Student: The target is arsenate reductase from Aerococcaceae: MYTLIGYKPCSTCRAIEKNLKNLDLPYQYREITEDVPSGKELWQWYQASGESSIKRIMNTSGTLYRELNMKSQLAGRSEQEQLELIAQDGMLIKRPILLTPSGQVYIGKKVAEFLEEMRQGEESSS

The starting binder is a nanobody, numbered sequentially: QVQLQESGGGLVQPGGSLRLSCAASGTTFTLRTMGWYRQAPGKERELVASIMGAGVTNYAESVEGRFTISRDNVKNTLYLQMNSLKPEDTAMYYCRDISDNSWGQGTQVTVSS

The two are predicted to dock like this:
Amino acid sequence: MYTLIGYKPCSTCRAIEKNLKNLDLPYQYREITEDVPSGKELWQWYQASGESSIKRIMNTSGTLYRELNMKSQLAGRSEQEQLELIAQDGMLIKRPILLTPSGQVYIGKKVAEFLEEMRQGEESSS
Amino acid sequence: QVQLQESGGGLVQPGGSLRLSCAASGTTFTLRTMGWYRQAPGKERELVASIMGAGVTNYAESVEGRFTISRDNVKNTLYLQMNSLKPEDTAMYYCRDISDNSWGQGTQVTVSS
């Protein structure tokens, strides 16, 4: 069972849902603004993703990030404390995020890249 | 889709207090980052105070210590308590759902002797 963390108005997130369905991958959907990931979940997902910076799980280009001057508010805090602050509002969190059954985590553009690799592998086996 | 309605503005003397209210409808209030903005004549609209879903607040330097943002999640109402008001606080005050980019119509605050 895959888990897709997304945002319904986001066209990228909707495209990922279509890809999951087309690949016949069973998944559950989690709306990022209604079931907001905890700071602990974000930290665990960041660690599992292998990303080189916690900024990769943050929506740093978003309006809320800029309006609240989040860069200044995050300065001087530990990585875990920064993710606790980001967890205050789901619009501060990068989407989509894909959790695989094997415990792998893909964030942002890497979700589409992972699914494209799966599509290519499926075509090769047919 | 979110509807926001401000109230509580008015005329007040310097040093006085007012409490603004913003009633929200059409969505879940408790997880949204909400804010109060103001626009004085001839100036740009500016963020005055914000409150995140879990209660973390942020204030403009010009109002810190005098204004307090709060919310009542049962009533779906956002508040701005304004104390020690100054003539430079005179502006139209707007409620905003920052996450959803929804604005109220505004309530006028005038601080004059």

Tutor: All structures and binding effects here come from computation rather than measurement.

Student: What about tryptophan in place of the binder's Met52, which rests against target Leu68, Met70 and Gln88?

Tutor: It is predicted to be harmless, but no advance, so it isn't kept. The ring also reaches target Gln73 and Leu85, and hydrogen bonds appear nearby, without evident benefit.

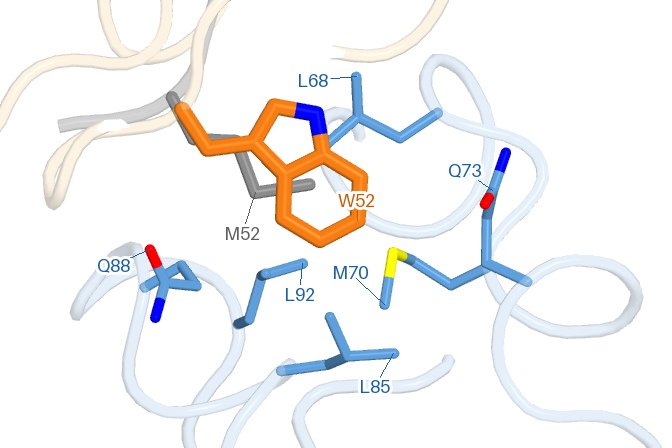
Tryptophan in place of Met52 near Leu68, Met70 and Gln88, with old side chains gray, new ones orange and target residues blue. These views use one predicted model apiece and draw its polar contacts as dashes; the description keeps to bonds found in a majority of the models.

Student: Binder Ile98, in CDR3, lies against the target's helical Leu64 and Glu67. Alanine in its place?

Tutor: That is predicted to be harmful. No reliable binding pose emerges, perhaps because a methyl group cannot cover Leu64.

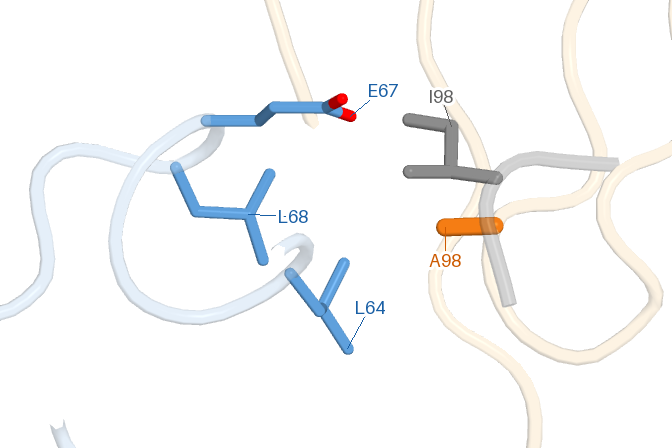
Alanine in place of Ile98, beside Leu64, Glu67 and Leu68.

Student: Binder Thr33 and Ser99 both hydrogen-bond to target Asp89, and Thr33 also touches Leu64 and Leu68. Tryptophan in place of Thr33, with asparagine in place of Ser99?

Tutor: The pair is predicted to be harmful, leaving the pose uncertain. Crowding around Asp89 is plausible, though either change could be responsible.

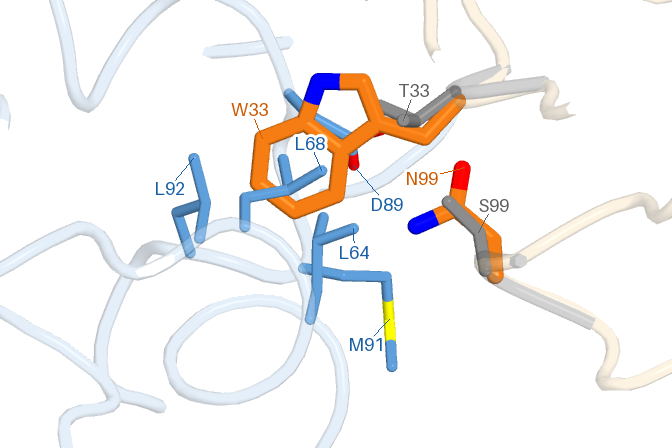
Tryptophan in place of Thr33 and asparagine in place of Ser99, overlaid on the earlier pose near Asp89.

Student: Asparagine in place of binder Leu31, which leans on target Glu34?

Tutor: Harmless, by prediction, and not adopted. Asparagine meets target Val36 instead, suggesting that this loop contact is flexible.

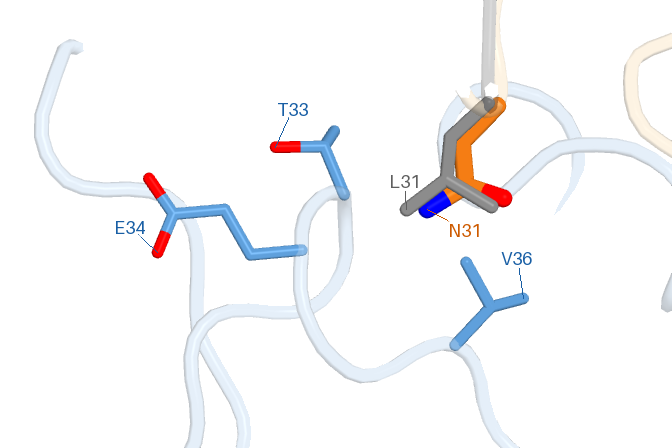
Asparagine in place of Leu31, near Glu34 and Val36.

Student: Binder Arg96 forms a salt bridge with target Glu67. What about leucine in place of Arg96, plus glycine in place of Ser99, Asp89's partner?

Tutor: Together they are predicted to be harmless, and the start remains the current lead. Leucine finds no stable partner, glycine grazes target Leu64 and Met91, and binder Val56 leaves Gln88. Both polar links seem dispensable here.

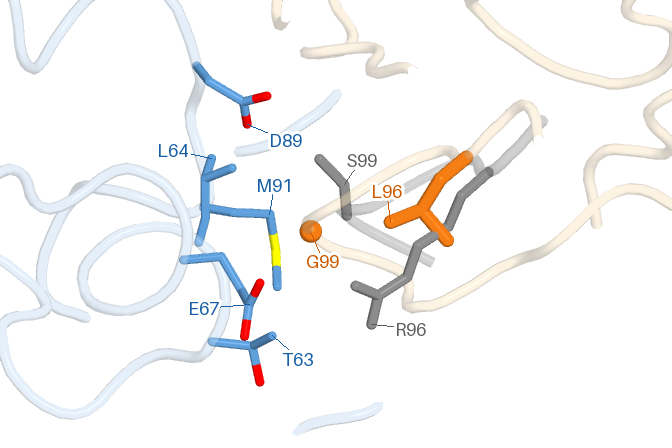
Leucine in place of Arg96 and glycine in place of Ser99, near Glu67 and Asp89.

Student: And lysine in place of binder Ile98, against Leu64 and Glu67?

Tutor: The prediction is harmful, with no dependable pose. Lysine could pair with the glutamate, but this spot apparently prefers a branched hydrophobic group.

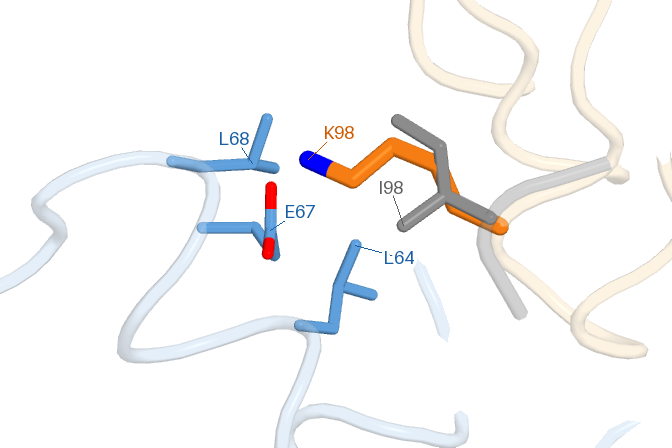
Lysine in place of Ile98, overlaid on the earlier pose beside Leu64 and Glu67.

Student: In CDR2, glutamine in place of Met52 and tyrosine in place of Gly53? The methionine contacts target Leu68, Met70 and Gln88; the glycine brushes Gln88.

Tutor: This step is predicted to be harmful. The pose is unresolved, so lost hydrophobic contact and added bulk both remain possible causes.

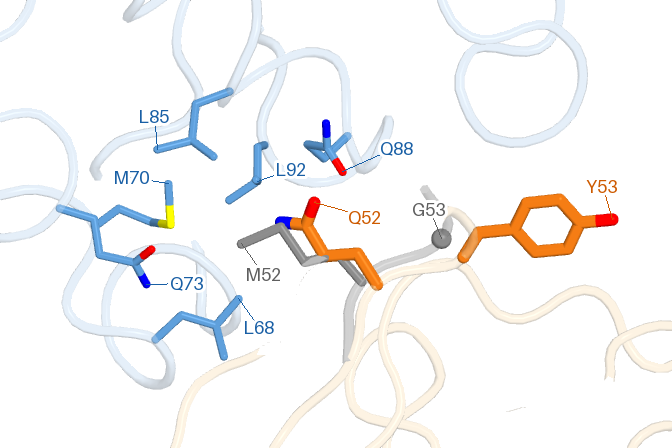
Glutamine in place of Met52 and tyrosine in place of Gly53, overlaid on the earlier pose near Leu68 and Gln88.

Student: Phenylalanine alone in place of binder Thr33, by target Leu64, Leu68 and Asp89?

Tutor: It is predicted to be harmful, with no trustworthy pose. The ring lacks a hydroxyl for Asp89 and, like tryptophan, is probably too big.

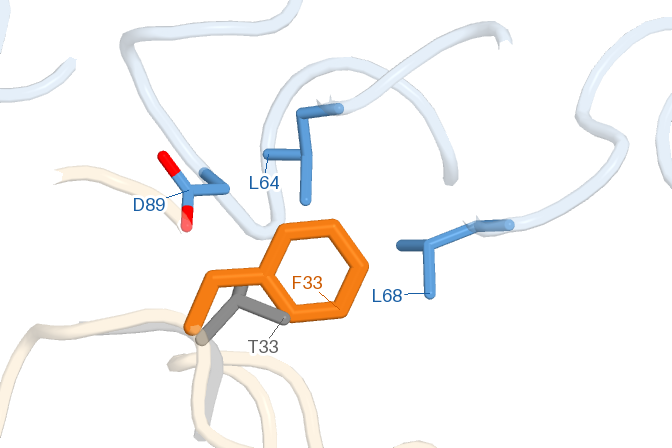
Phenylalanine in place of Thr33, overlaid on the earlier pose near Leu64, Leu68 and Asp89.

Student: Tyrosine in place of binder Thr28, which has no lasting contact, with glycine in place of Ser99, which bonds to Asp89?

Tutor: These are predicted to be helpful, and both enter the current lead. Tyr28 settles against target Glu34, Gly99 skims Leu64 and Met91, and binder Met52 leaves Leu68. Added packing or backbone freedom might contribute, but neither change is tested alone.

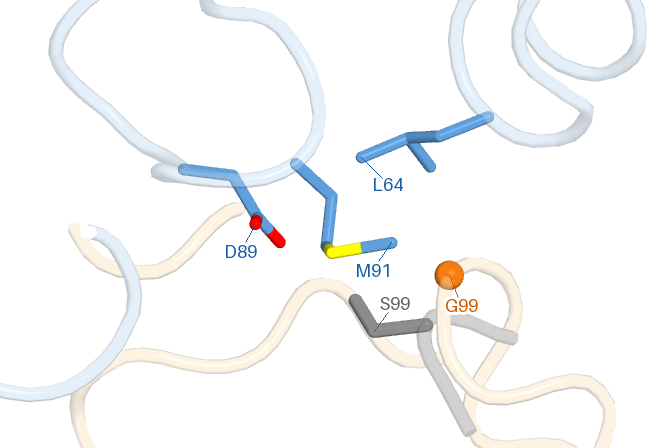
Glycine in place of Ser99, near Leu64, Asp89 and Met91.

Student: Arginine in place of binder Gly53, which only brushes target Gln88?

Tutor: Helpful, the prediction says, so it joins the current lead. Arginine lies along Gln88 and hydrogen-bonds to the backbone of target Ala87 and Gln88. Its long, positive side chain likely suits the carbonyls at this helix end.

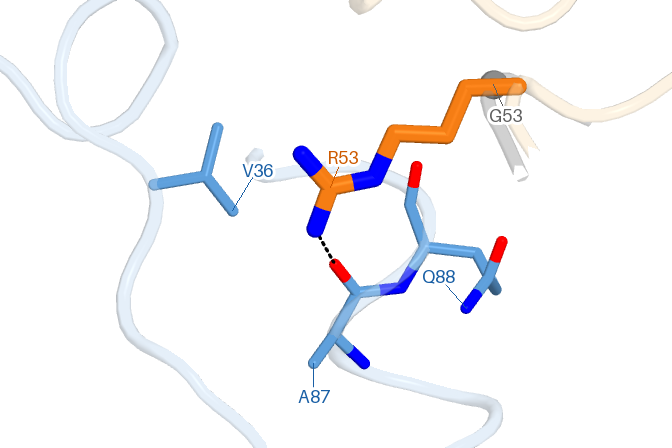
Arginine in place of Gly53, beside Ala87 and Gln88.

Student: Tyrosine in place of binder Gly99, lightly touching target Leu64 and Met91?

Tutor: That change is predicted to be harmful. The ring presses on Met91 and binder Thr33 gains contact with Leu68, while the Arg96 salt bridge disappears. Since that bridge seemed dispensable earlier, bulk disturbing CDR3 may be the problem.

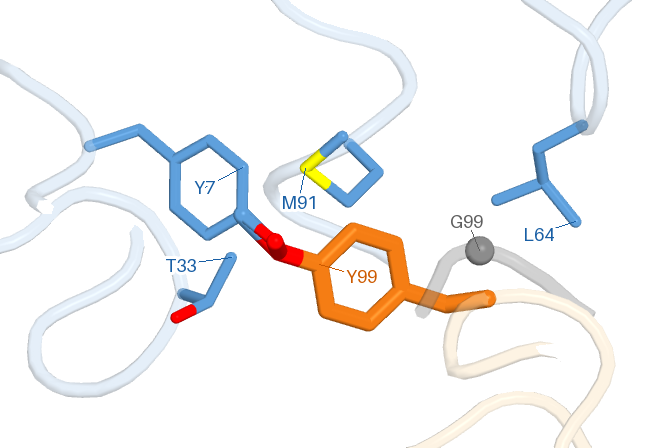
Tyrosine in place of Gly99, near Leu64 and Met91.

Student: Binder Arg32 grazes target Thr33 and Asp89, while Met52 now rests on Gln88. Tyrosine in place of Arg32 and serine in place of Met52?

Tutor: The combination is predicted to be harmful. Tyrosine meets target Thr33, and serine and binder Val56 touch Gln88, but the nanobody shifts. Binder Tyr28 and Leu31 lose Glu34, and Arg53 loses Ala87, which probably outweighs the gains.

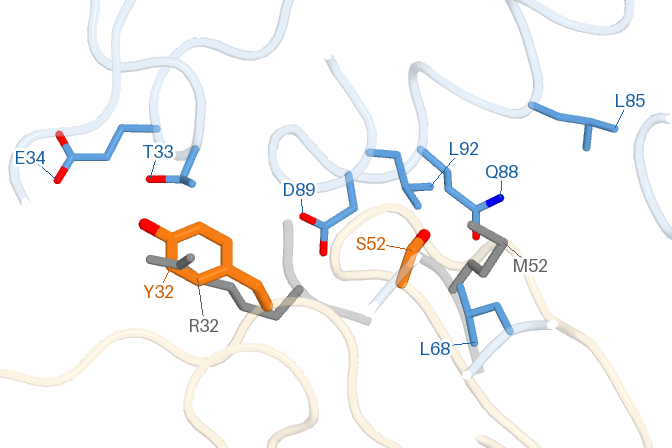
Tyrosine in place of Arg32 and serine in place of Met52, near target Thr33 and Gln88.

Student: Leucine in place of both Met52 and Arg53, the binder residues against Gln88?

Tutor: That is predicted to be very harmful, and no convincing pose remains. Leucine cannot make arginine's hydrogen bonds, a likely cost, though position 52 may share the blame.

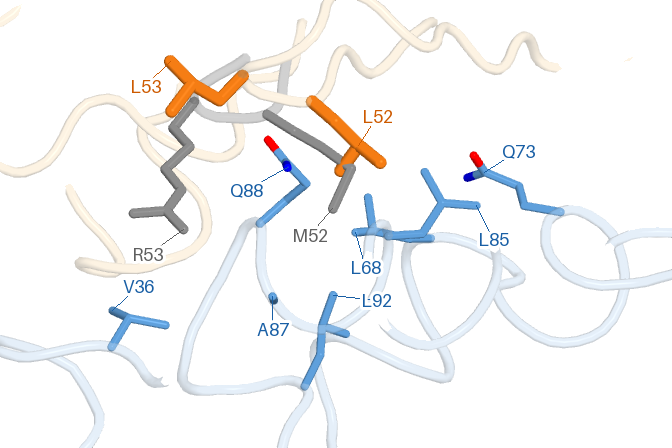
Leucine in place of Met52 and Arg53, near Ala87 and Gln88.

Student: Tyrosine in place of binder Arg53, bonded to Ala87 and Gln88, with valine in place of Ile98, on Leu64 and Glu67?

Tutor: Prediction rates this severely harmful, without a credible pose. Two contact patches may weaken at once, so valine's own effect is unknown.

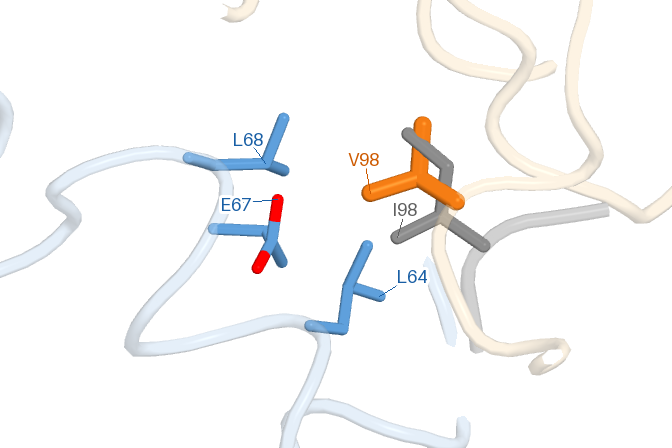
Valine in place of Ile98, beside Leu64, Glu67 and Leu68.

Student: Glutamate in place of binder Tyr28, which sits on target Glu34?

Tutor: It is predicted to be harmless, though tyrosine stays. Glutamate makes no persistent contact, so the ring's packing appears optional.

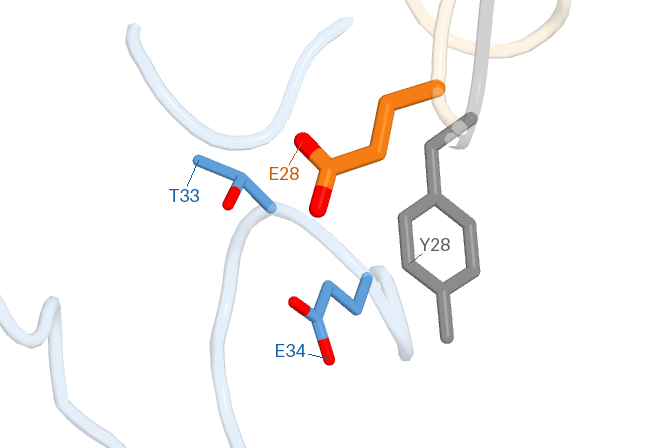
Glutamate in place of Tyr28, near target Thr33 and Glu34.

Student: Threonine in place of binder Asp100, just within reach of target Tyr7?

Tutor: This is predicted to be very helpful and becomes the current lead. Threonine only skims Tyr7 and Met91, while binder Arg32 gains a hydrogen bond to target Thr33's backbone. Those contacts hardly explain so large a gain; shedding negative charge near an acidic surface might.

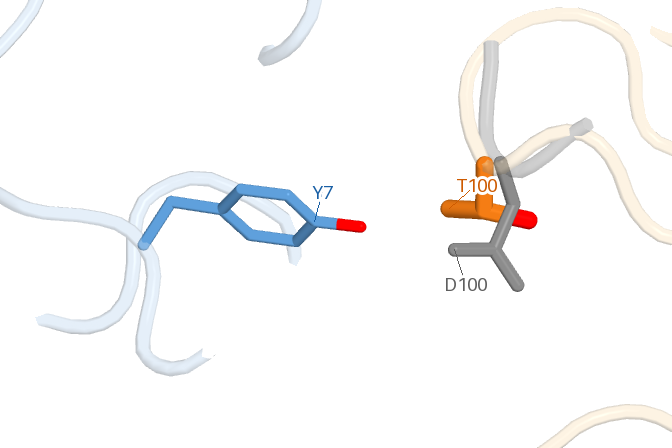
Threonine in place of Asp100, near Tyr7.

Student: Threonine in place of Arg32 and histidine in place of Arg53, both binder residues that bond to the target's backbone?

Tutor: They are predicted to be strongly harmful, leaving the pose in doubt. The shorter replacements probably cannot reach those backbone groups, though their effects can't be separated.

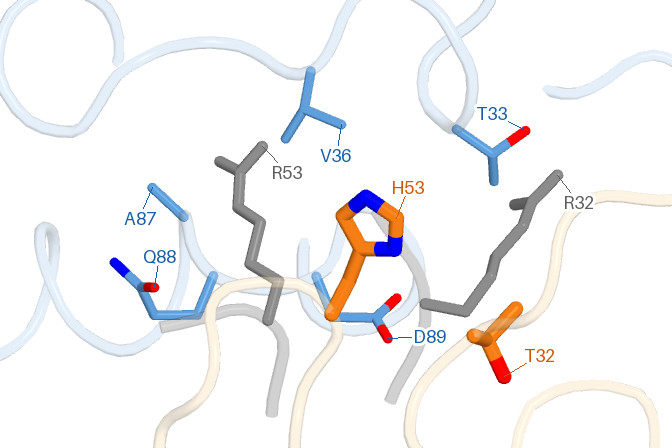
Threonine in place of Arg32 and histidine in place of Arg53, near target Thr33, Ala87 and Gln88.

Student: Isoleucine in place of binder Arg32, bonded to target Thr33, and leucine in place of Val56, which brushes target Gln73?

Tutor: Markedly harmful is the prediction. Isoleucine merely grazes Asp89, leucine grazes Gln73 and Leu85, and the binder's framework Tyr37 stops packing against Glu67. Losing arginine's bond and charge may matter, but leucine could contribute.

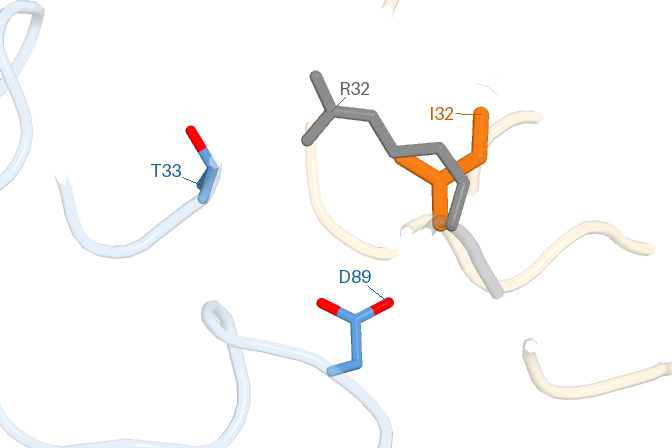
Isoleucine in place of Arg32, near target Thr33 and Asp89.

Student: Which design is best overall?

Tutor: The one carrying Tyr28, Arg53, Gly99 and Thr100, predicted to bind far better than the start, with a confidently modelled interface: QVQLQESGGGLVQPGGSLRLSCAASGTYFTLRTMGWYRQAPGKERELVASIMRAGVTNYAESVEGRFTISRDNVKNTLYLQMNSLKPEDTAMYYCRDIGTNSWGQGTQVTVSS

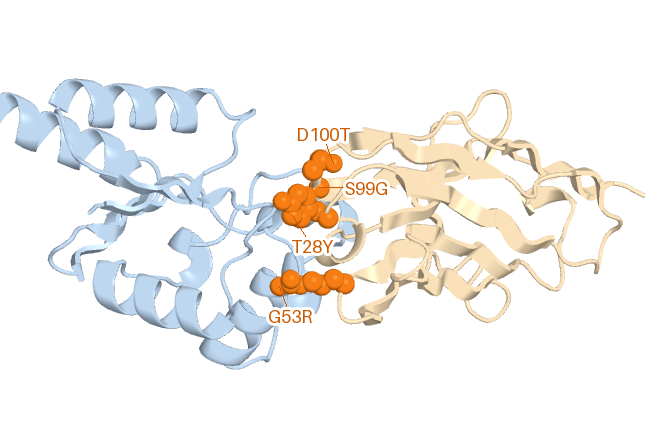
The final complex, with the target pale blue, the binder pale orange and the changed side chains as orange spheres.

Student: What does this target want from a binder?

Tutor: The predictions favor a small hydroxyl-bearing threonine at binder position 33, against target Leu64 and Asp89, and hydrophobic isoleucine at 98, over Leu64 and Glu67. They favor arginine at 53 for the Ala87 and Gln88 backbone, and probably at 32 for target Thr33's backbone, although Arg32 is only ever changed alongside another residue. Position 99 does best small, and 100 prefers neutral threonine to aspartate.

Binder Tyr37 and Arg96 also engage Glu67, though the salt bridge may be optional. Positions 28 and 31 tolerate polar replacements, and 52 accepts methionine or tryptophan. The predictions argue against aromatic rings at 33 and 99, alanine or lysine at 98, and giving up the arginines that reach the target's backbone.